User: The target is a helix-turn-helix transcriptional regulator from Actinomycetes: MARKLLRLPFDGNRLRAAREDAGYRQQDLADLCTEQGTPVSRFQVVRAESGKYMPQLEVLEAFVRALNVEIDDLLTPRDAIKSECAR

The starting antibody Fv, with heavy (HC) and light (LC) chains each numbered sequentially, is: VH: EVQLVQSGAEVKKPGESLKISCKGSGYSFTSRNLGWVRQMPGKGLEWMGDINPRDSFSTYSEKFKVQVTISADKSISTAYLQWSSLKASDTAMYYCARLPDRRFFKTGNNFKYWGQGTLVTVSS VL: DIVMTQTPLSLSVTPGQPASISCRSSQSLVSSDRSTFVHWYLQKPGQSPQLLIYKVSNRASGVPDRFSGSGSGTDFTLKISRVEAEDVGVYYCSQKFDLQRTFGQGTKVEIK

The two are predicted to dock like this:
């Protein structure tokens, strides 16, 4: 049976979509986060968007703030998670 | 519906300070960024800057970044454009504008909603 | 800054005839990690600007289908298939690429 997720169901494709719709290159988002007080490299943006790892919460909060989105906008929809992890 | 209502026309002298406002209604004020756009008499549109009203962080046009201050007071759903010392060349119409509603992140970061404009006249 | 250059700057059109406005950017607006943010606005006499076309070719809500946008790279075009009296005003292209936004200088469209 699938193990319950231990962290937020971050969706890197949603981050990419939000960043692109803001008109930011990956470096622009990193620079904006850094200017707002959370050091973020372009590499961290690239890795987050790849979907291969969950960004640290501080970095995720920096993305939310810089993009002026809600945290839920960057997460896999609850129904999709619930269906996959049904228990 | 979404409305942006700007403060009334201003007649000022060079060297005076000024703060004009843009009140947003019909949506959660902090949910979308606002921009300011200048139009000098008989001229085209010029982007001045955007503000994220959630934390008042502003991104300025390089041309305007030392000339004006963009701010917001989210408790009253209002953004501001401010000069510390007006010049005759600041005579213009000033618009506030808002991004479209965020739907599937496919908006293209355009200005869908516009205020009615605030005419600022700085006479010599 | 990216300069957006519109041609013509003024256009006098017989009602019912087509119109075409060109907008050229000082550098390519193509990016591997985002779409092209070129938008068109109309400012009717005495009014605030209004959005017509966003992301090169998408009509904004309520915009008649006689308006169309196209282009890529550095060259973008707004077309009006049949100009009507209500289409009079100044048309602006705009871009958002490097955290900055710039507008073209505007094209005044009038009826002769």
């Amino acid at each position: 049976m699938a193990r319950k997720l231990l962290r937020l169901p971050f969706d890197g494709n949603r981050l990419r979509a939000a960043r692109e719709d803001a008109g930011y290159r990956q470096q622009d988002l990193a620079d904006l986060c850094t200017e707002q007080g959370t050091p973020v490299s372009r590499f961290q943006v690239v890795r987050a968007e790849s979907g291969k790892y969950m960004p640290q919460l501080e970095v995720l909060e920096a993305f939310v703030r810089a993009l002026n989105v809600e945290i839920d906008d960057l997460l896999t929809p609850r129904d999709a998670i619930k269906s996959e992890c049904a228990r | 519906e979404v409305q942006l209502v700007q403060s009334g026309a201003e007649v000022k002298k060079p060297g005076e300070s000024l703060k004009i406002s843009c009140k947003g209604s019909g949506y959660s004020f902090t949910s979308r960024n606002l921009g300011w756009v200048r139009q000098m008499p008989g001229k085209g549109l010029e982007w001045m800057g955007d503000i994220n009203p959630r934390d008042s962080f502003s991104t300025y046009s390089e041309k305007f970044k030392v000339q004006v201050t963009i701010s917001a007071d989210k408790s009253i759903s209002t953004a501001y454009l401010q000069w510390s010392s007006l010049k005759a060349s600041d005579t213009a119409m000033y618009y506030c504008a808002r991004l479209p509603d965020r739907r599937f992140f496919k908006t293209g970061n355009n200005f869908k909603y516009w205020g009615q404009g605030t005419l600022v006249t700085v006479s010599s | 800054d990216i300069v957006m250059t519109q041609t013509p700057l003024s256009l006098s059109v017989t009602p019912g005839q087509p119109a075409s406005i060109s907008c050229r950017s000082s550098q390519s607006l193509v990016s591997s990690d985002r779409s092209t943010f070129v938008h068109w606005y109309l400012q009717k006499p005495g009014q605030s600007p209004q959005l017509l076309i966003y992301k090169v070719s998408n009509r904004a809500s309520g915009v008649p289908d006689r308006f169309s946008g196209s282009g890529s790279g550095t060259d973008f075009t707004l077309k009006i298939s049949r100009v009507e009296a209500e289409d009079v005003g100044v048309y602006y292209c705009s871009q958002k690429f490097d955290l900055q936004r710039t507008f073209g200088q505007g094209t005044k469209v009038e009826i002769k």

Reply: All structures and binding effects here come from computational prediction, not from laboratory tests.

User: Would ordering LC Asp98→Val give me a better binder?

Reply: No, a worse one is predicted. In CDR-L3, the aspartate only grazes target Arg25. Valine rests against target Asp28 and forms a backbone hydrogen bond with Gly23. However, HC Asn109 and LC Arg34 lose their hydrogen bonds to the target backbone, which may outweigh those gains.

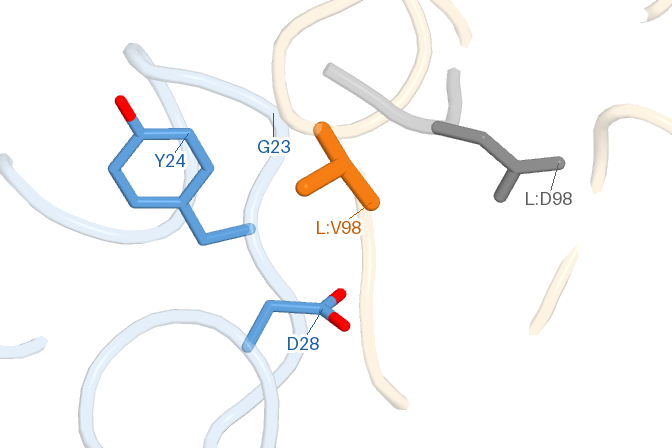
LC Asp98→Val near target Gly23, Tyr24 and Asp28, with the old binder overlaid on the new pose, the old side chain gray, the new orange and the target blue. Dashes in these pictures mark polar contacts in a single prediction; the description keeps to bonds found in a majority of the models.

User: Might LC Asp33→Ser bind more poorly?

Reply: Yes, far poorer binding is expected. This CDR-L1 aspartate forms a salt bridge with target Arg19, lies against Arg25 and hydrogen-bonds to the Gln26 backbone. With serine, no reliable binding arrangement emerges. A negative charge probably suits this arginine-rich patch.

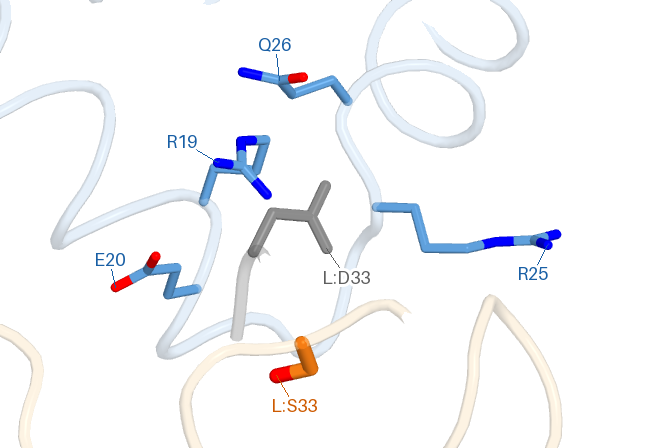
LC Asp33→Ser, overlaid on the earlier pose, near target Arg19, Glu20, Arg25 and Gln26.

User: Does HC Asn52→Glu push affinity up or down?

Reply: Sharply down, by prediction. The CDR-H2 asparagine hydrogen-bonds to target Asn68 and the Arg65 backbone, and the variant cannot be placed with confidence. Glutamate is longer, charged and unable to donate a side-chain hydrogen bond, any of which could spoil the fit.

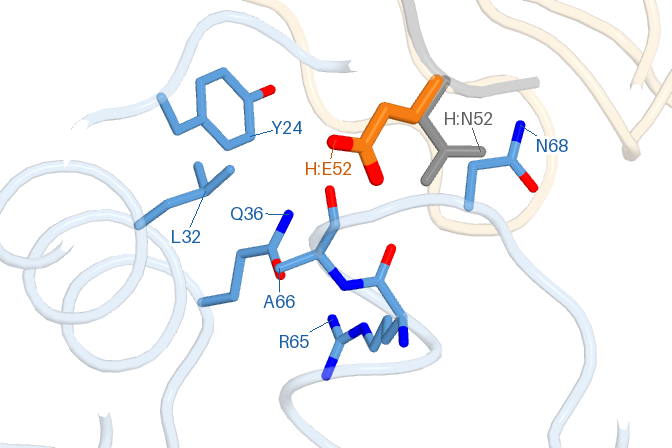
HC Asn52→Glu, overlaid on the earlier pose, near target Arg65, Ala66 and Asn68.

User: Should I expect LC Ser35→Leu to boost binding?

Reply: Yes, a boost is predicted, and this variant becomes the reference for further swaps. Serine has no consistent target contact from CDR-L1, whereas leucine brushes target Glu20. HC Asn109 gains a backbone hydrogen bond to target Asp21, but LC Asp33 loses its salt bridge and LC Arg34 loses contacts too, so the cause is unclear.

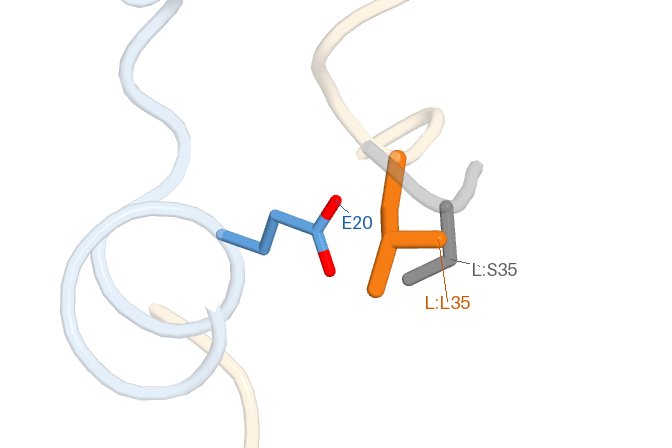
LC Ser35→Leu beside target Glu20.

User: After HC Lys106→Pro, does binding go down?

Reply: Yes, predicted binding goes down. This CDR-H3 lysine hydrogen-bonds through its backbone to target Asp21, while proline only leans on that residue. Elsewhere, HC Asn109 rearranges its contacts and LC Asp98 loses a salt bridge to target Arg25. Those knock-on changes may contribute.

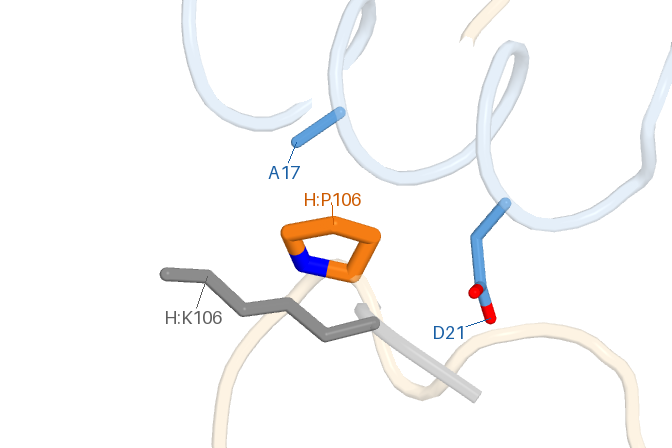
HC Lys106→Pro beside target Ala17 and Asp21.

User: Label HC Asp55→Asn as gain, loss or neutral for binding.

Reply: A predicted gain, so it joins LC Leu35 in the reference. The CDR-H2 aspartate only skims target Gln36 and Arg65, while asparagine hydrogen-bonds to Gln36. Either that bond or the removal of a negative charge could be responsible.

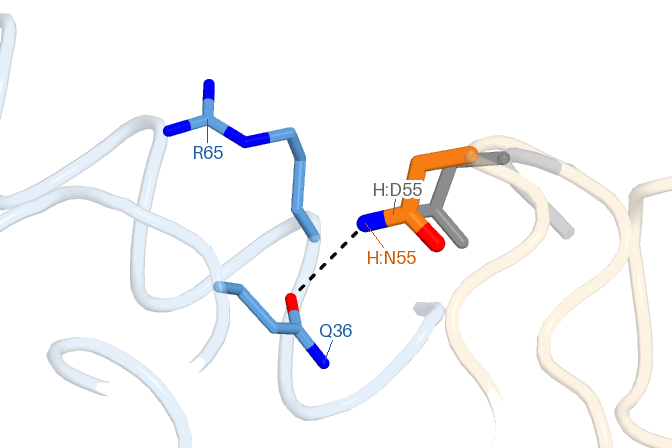
HC Asp55→Asn beside target Gln36 and Arg65.

User: Would combining HC Lys106→Arg, LC Leu35→Arg and LC Asp98→Leu give me a better binder?

Reply: No, a far worse one is predicted. In the reference, these positions respectively hydrogen-bond to target Asp21, pack against Glu20 and form a salt bridge with Arg25. The variant yields no trustworthy complex. Losing that charge pair may hurt, but no single swap can be blamed.

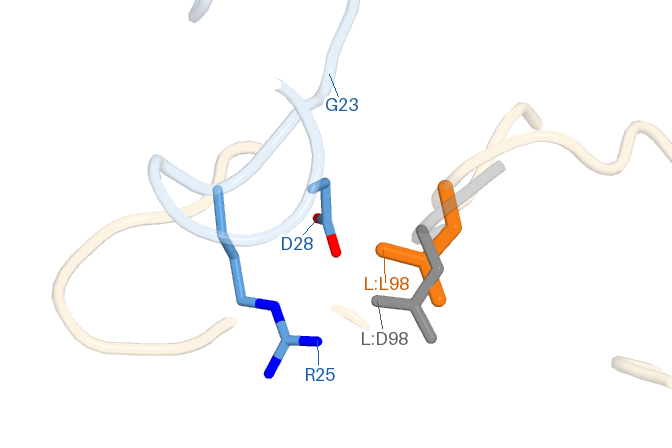
LC Asp98→Leu near target Gly23, Arg25 and Asp28.

User: Might HC Lys106→Thr bind more poorly?

Reply: No, binding is expected to be similar, and the reference keeps lysine. Threonine preserves the backbone hydrogen bond to target Asp21, although neighboring HC Thr107 loses a bond to it. The lysine's charge appears dispensable.

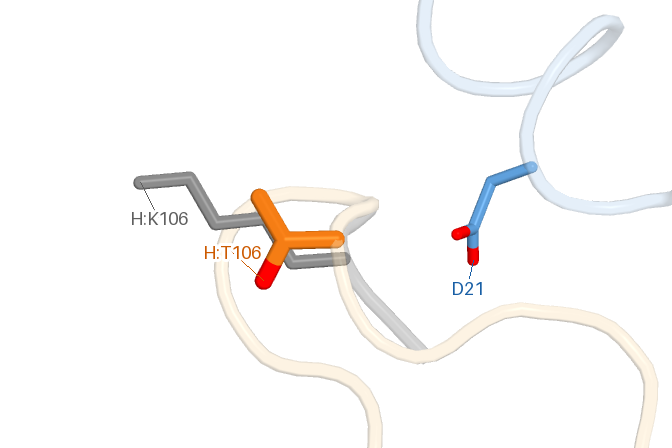
HC Lys106→Thr beside target Asp21.

User: Which way does LC Phe97→Tyr push affinity?

Reply: Neither direction, the prediction suggests. Neither ring keeps a steady contact with the target from this CDR-L3 position, so the added hydroxyl presumably has little to offer. Phenylalanine stays.

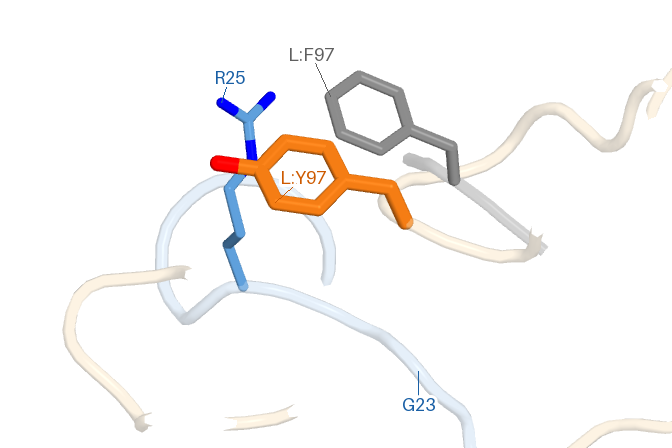
LC Phe97→Tyr near target Gly23 and Arg25.

User: Should I expect a boost from HC Ser31→Tyr?

Reply: No, expect a decline. Both residues make only glancing contact with target Asn68 from CDR-H1. The cost may be indirect: HC Arg102 gains a bond to the target Leu67 backbone but loses its bond to the Asn68 backbone, its packing against Val69 and its salt bridge with Asp73.

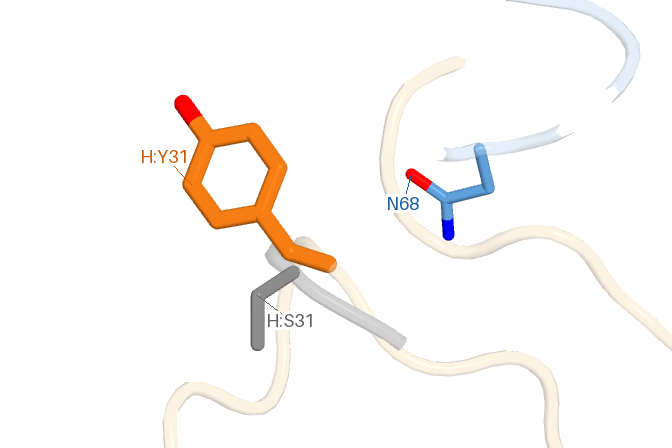
HC Ser31→Tyr beside target Asn68.

User: After HC Arg32→Lys, HC Gly108→Glu and HC Asn109→Glu together, does binding fall?

Reply: Yes, predicted binding falls steeply, and the antibody sits differently. HC position 32 still just reaches target Asn68. In CDR-H3, the glycine and asparagine both hydrogen-bond to target Asp21, and the asparagine also holds Ala22, whereas neither glutamate keeps a stable contact. Repulsion from target Glu20 and Asp21 is plausible, though the swaps are not separated.

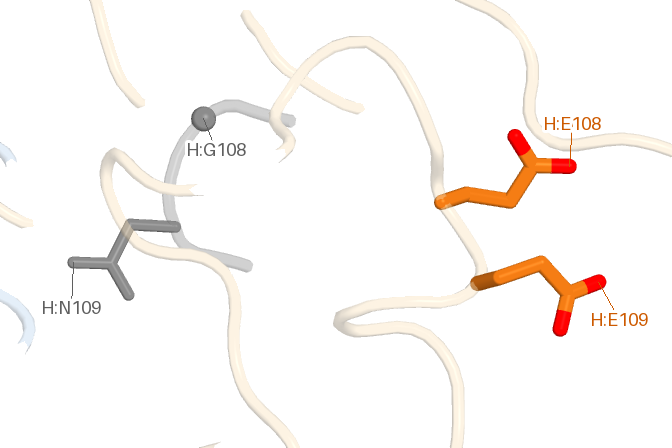
HC Gly108→Glu and Asn109→Glu, with the old binder overlaid on the new pose.

User: Is HC Phe57→Ser with HC Gly108→Lys and LC Arg34→Glu a gain, a loss or neutral?

Reply: A large predicted loss. In the reference, the CDR-H2 phenylalanine covers target Leu32, Glu35 and Gln36, the glycine bonds to Asp21, and the CDR-L1 arginine lies against Gly23 and Arg25. The variant has no dependable placement, so lost aromatic packing, crowding and charge reversal all remain possible causes.

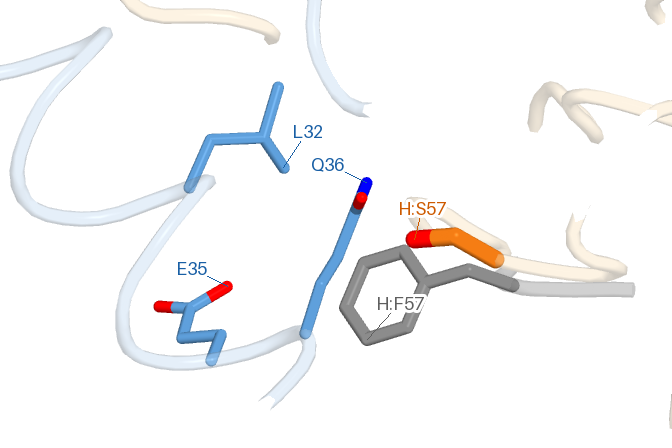
HC Phe57→Ser, overlaid on the earlier pose, near target Leu32, Glu35 and Gln36.

User: Would ordering HC Thr107→Ser get me a better binder?

Reply: No, an equivalent one is predicted, so the reference stands. Both CDR-H3 residues hydrogen-bond to target Asp21 through backbone and side chain. Serine retains the hydroxyl, and threonine's methyl group seems to add little.

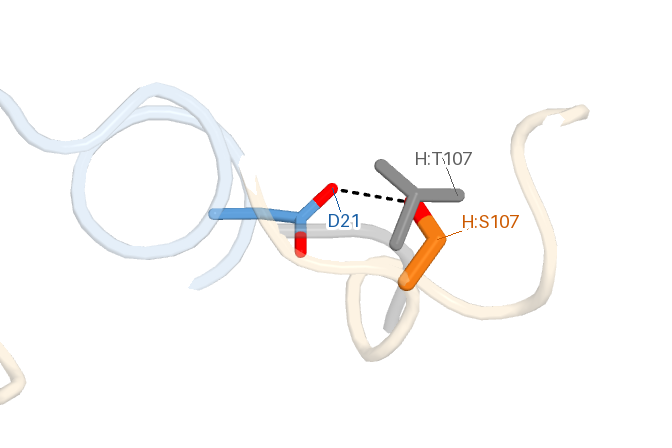
HC Thr107→Ser beside target Asp21.

User: Might HC Asn55→Phe weaken binding?

Reply: No, similar binding is expected, and asparagine stays. The hydrogen bond to target Gln36 gives way to packing against Arg65, while HC Phe57 loses contact with target Leu32 and Glu35. The gain and losses may roughly cancel.

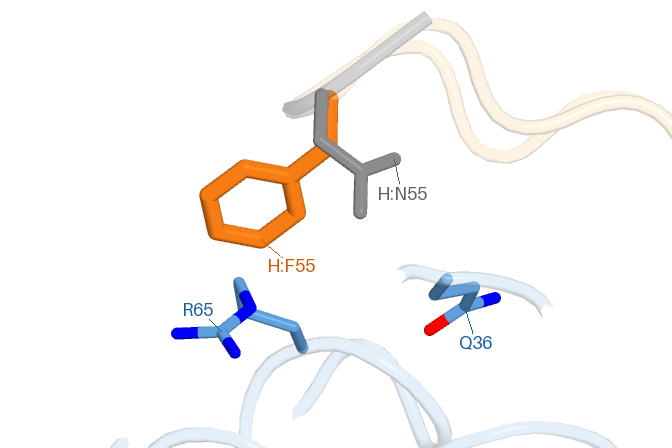
HC Asn55→Phe beside target Gln36 and Arg65.

User: Do HC Asn55→Ile, HC Lys106→Pro and HC Thr107→Ser together move affinity up or down?

Reply: Up, by prediction, and all three enter the reference. Isoleucine trades the bond to target Gln36 for packing against Arg65. Proline gives up the backbone bond to target Asp21 but nestles against Ala17, Glu20 and Asp21, while serine keeps threonine's bonds and adds one to the Asp21 backbone. HC Arg32 and Arg102 gain salt bridges to target Asp21, though the latter loses its bridge to Asp73. Since proline alone hurts an earlier reference and serine alone is neutral, the benefit may depend on context or on isoleucine, which is not tested separately.

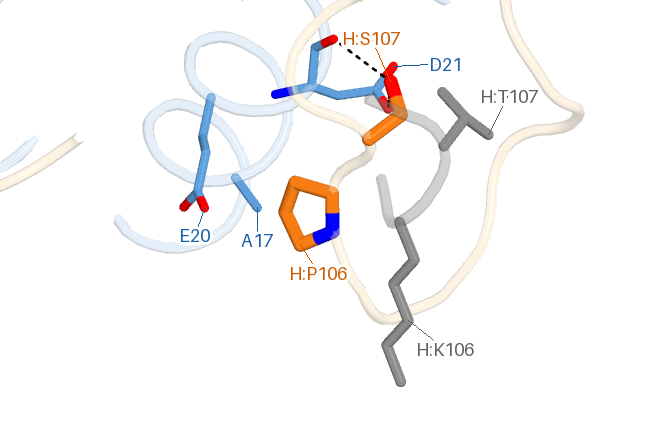
HC Lys106→Pro and Thr107→Ser beside target Ala17, Glu20 and Asp21.

User: Should I expect HC Asn109→Gly to boost binding?

Reply: Yes, a boost is expected, making this the reference. Glycine keeps the backbone hydrogen bond with target Asp21 but gives up asparagine's contacts with Ala22. LC Lys96 now bonds to the target Ala22 backbone and packs against Tyr24, suggesting that removing the side chain makes room for it.

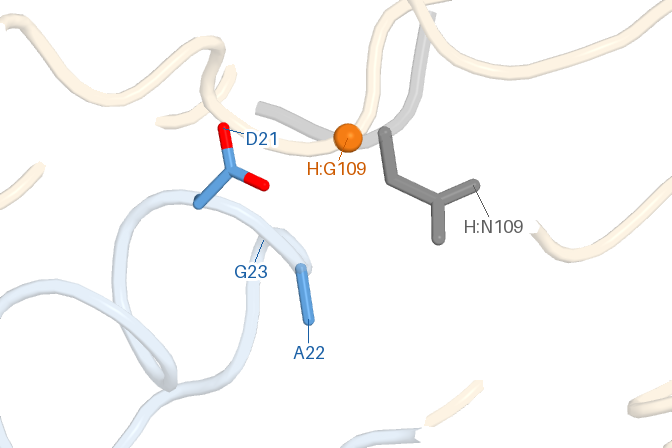
HC Asn109→Gly beside target Asp21, Ala22 and Gly23.

User: After HC Gly108→Arg, does binding go down?

Reply: Yes, computed binding drops a long way. Glycine shares a backbone hydrogen bond with target Glu20. Arginine instead forms a salt bridge with Asp21, but the antibody shifts, HC Pro106 comes off target Glu20 and Asp21, and HC Phe57 comes off Glu35. The loop probably has little room here, even for a complementary charge.

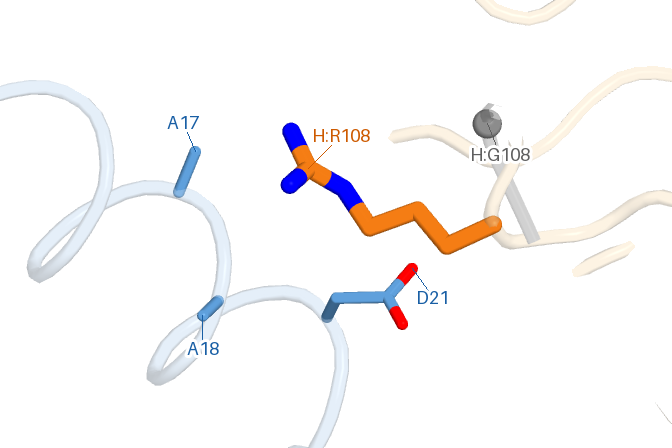
HC Gly108→Arg near target Ala17, Ala18 and Asp21, with the old binder overlaid on the new pose.

User: Which design is best overall?

Reply: The one carrying LC Ser35→Leu with HC Asp55→Ile, Lys106→Pro, Thr107→Ser and Asn109→Gly. It is predicted to bind far better than the starting antibody, with a confidently modelled interface.

Its sequence is: VH: EVQLVQSGAEVKKPGESLKISCKGSGYSFTSRNLGWVRQMPGKGLEWMGDINPRISFSTYSEKFKVQVTISADKSISTAYLQWSSLKASDTAMYYCARLPDRRFFPSGGNFKYWGQGTLVTVSS VL: DIVMTQTPLSLSVTPGQPASISCRSSQSLVSSDRLTFVHWYLQKPGQSPQLLIYKVSNRASGVPDRFSGSGSGTDFTLKISRVEAEDVGVYYCSQKFDLQRTFGQGTKVEIK

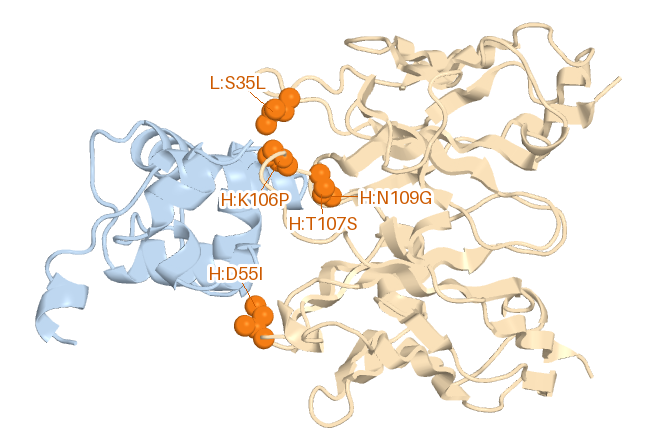
The final complex, with the target pale blue, the binder pale orange and the changed side chains as orange spheres.

User: What does this target want from a binder?

Reply: The predictions favor a compact CDR-H3 around target Glu20 and Asp21: a small hydroxyl side chain at HC 107, glycines at HC 108 and 109, and HC Pro106 when accompanied by Ile55 and Ser107. HC Arg32 and Arg102 supply the opposite charge.

In CDR-H2, they favor the amide of HC Asn52 at target Arg65 and Asn68 and an uncharged residue at HC 55, with the HC Phe57 ring retained over target Leu32, Glu35 and Gln36. On the light chain, they favor aspartates at LC 33 and 98 facing the target's arginines, leucine at LC 35 beside target Glu20, and room for LC Lys96 to reach target Ala22 and Tyr24.

They argue against bulk at HC 108, tyrosine at HC 31, glutamate at HC 52, removing either of those LC aspartates and, more tentatively, acidic residues near target Asp21.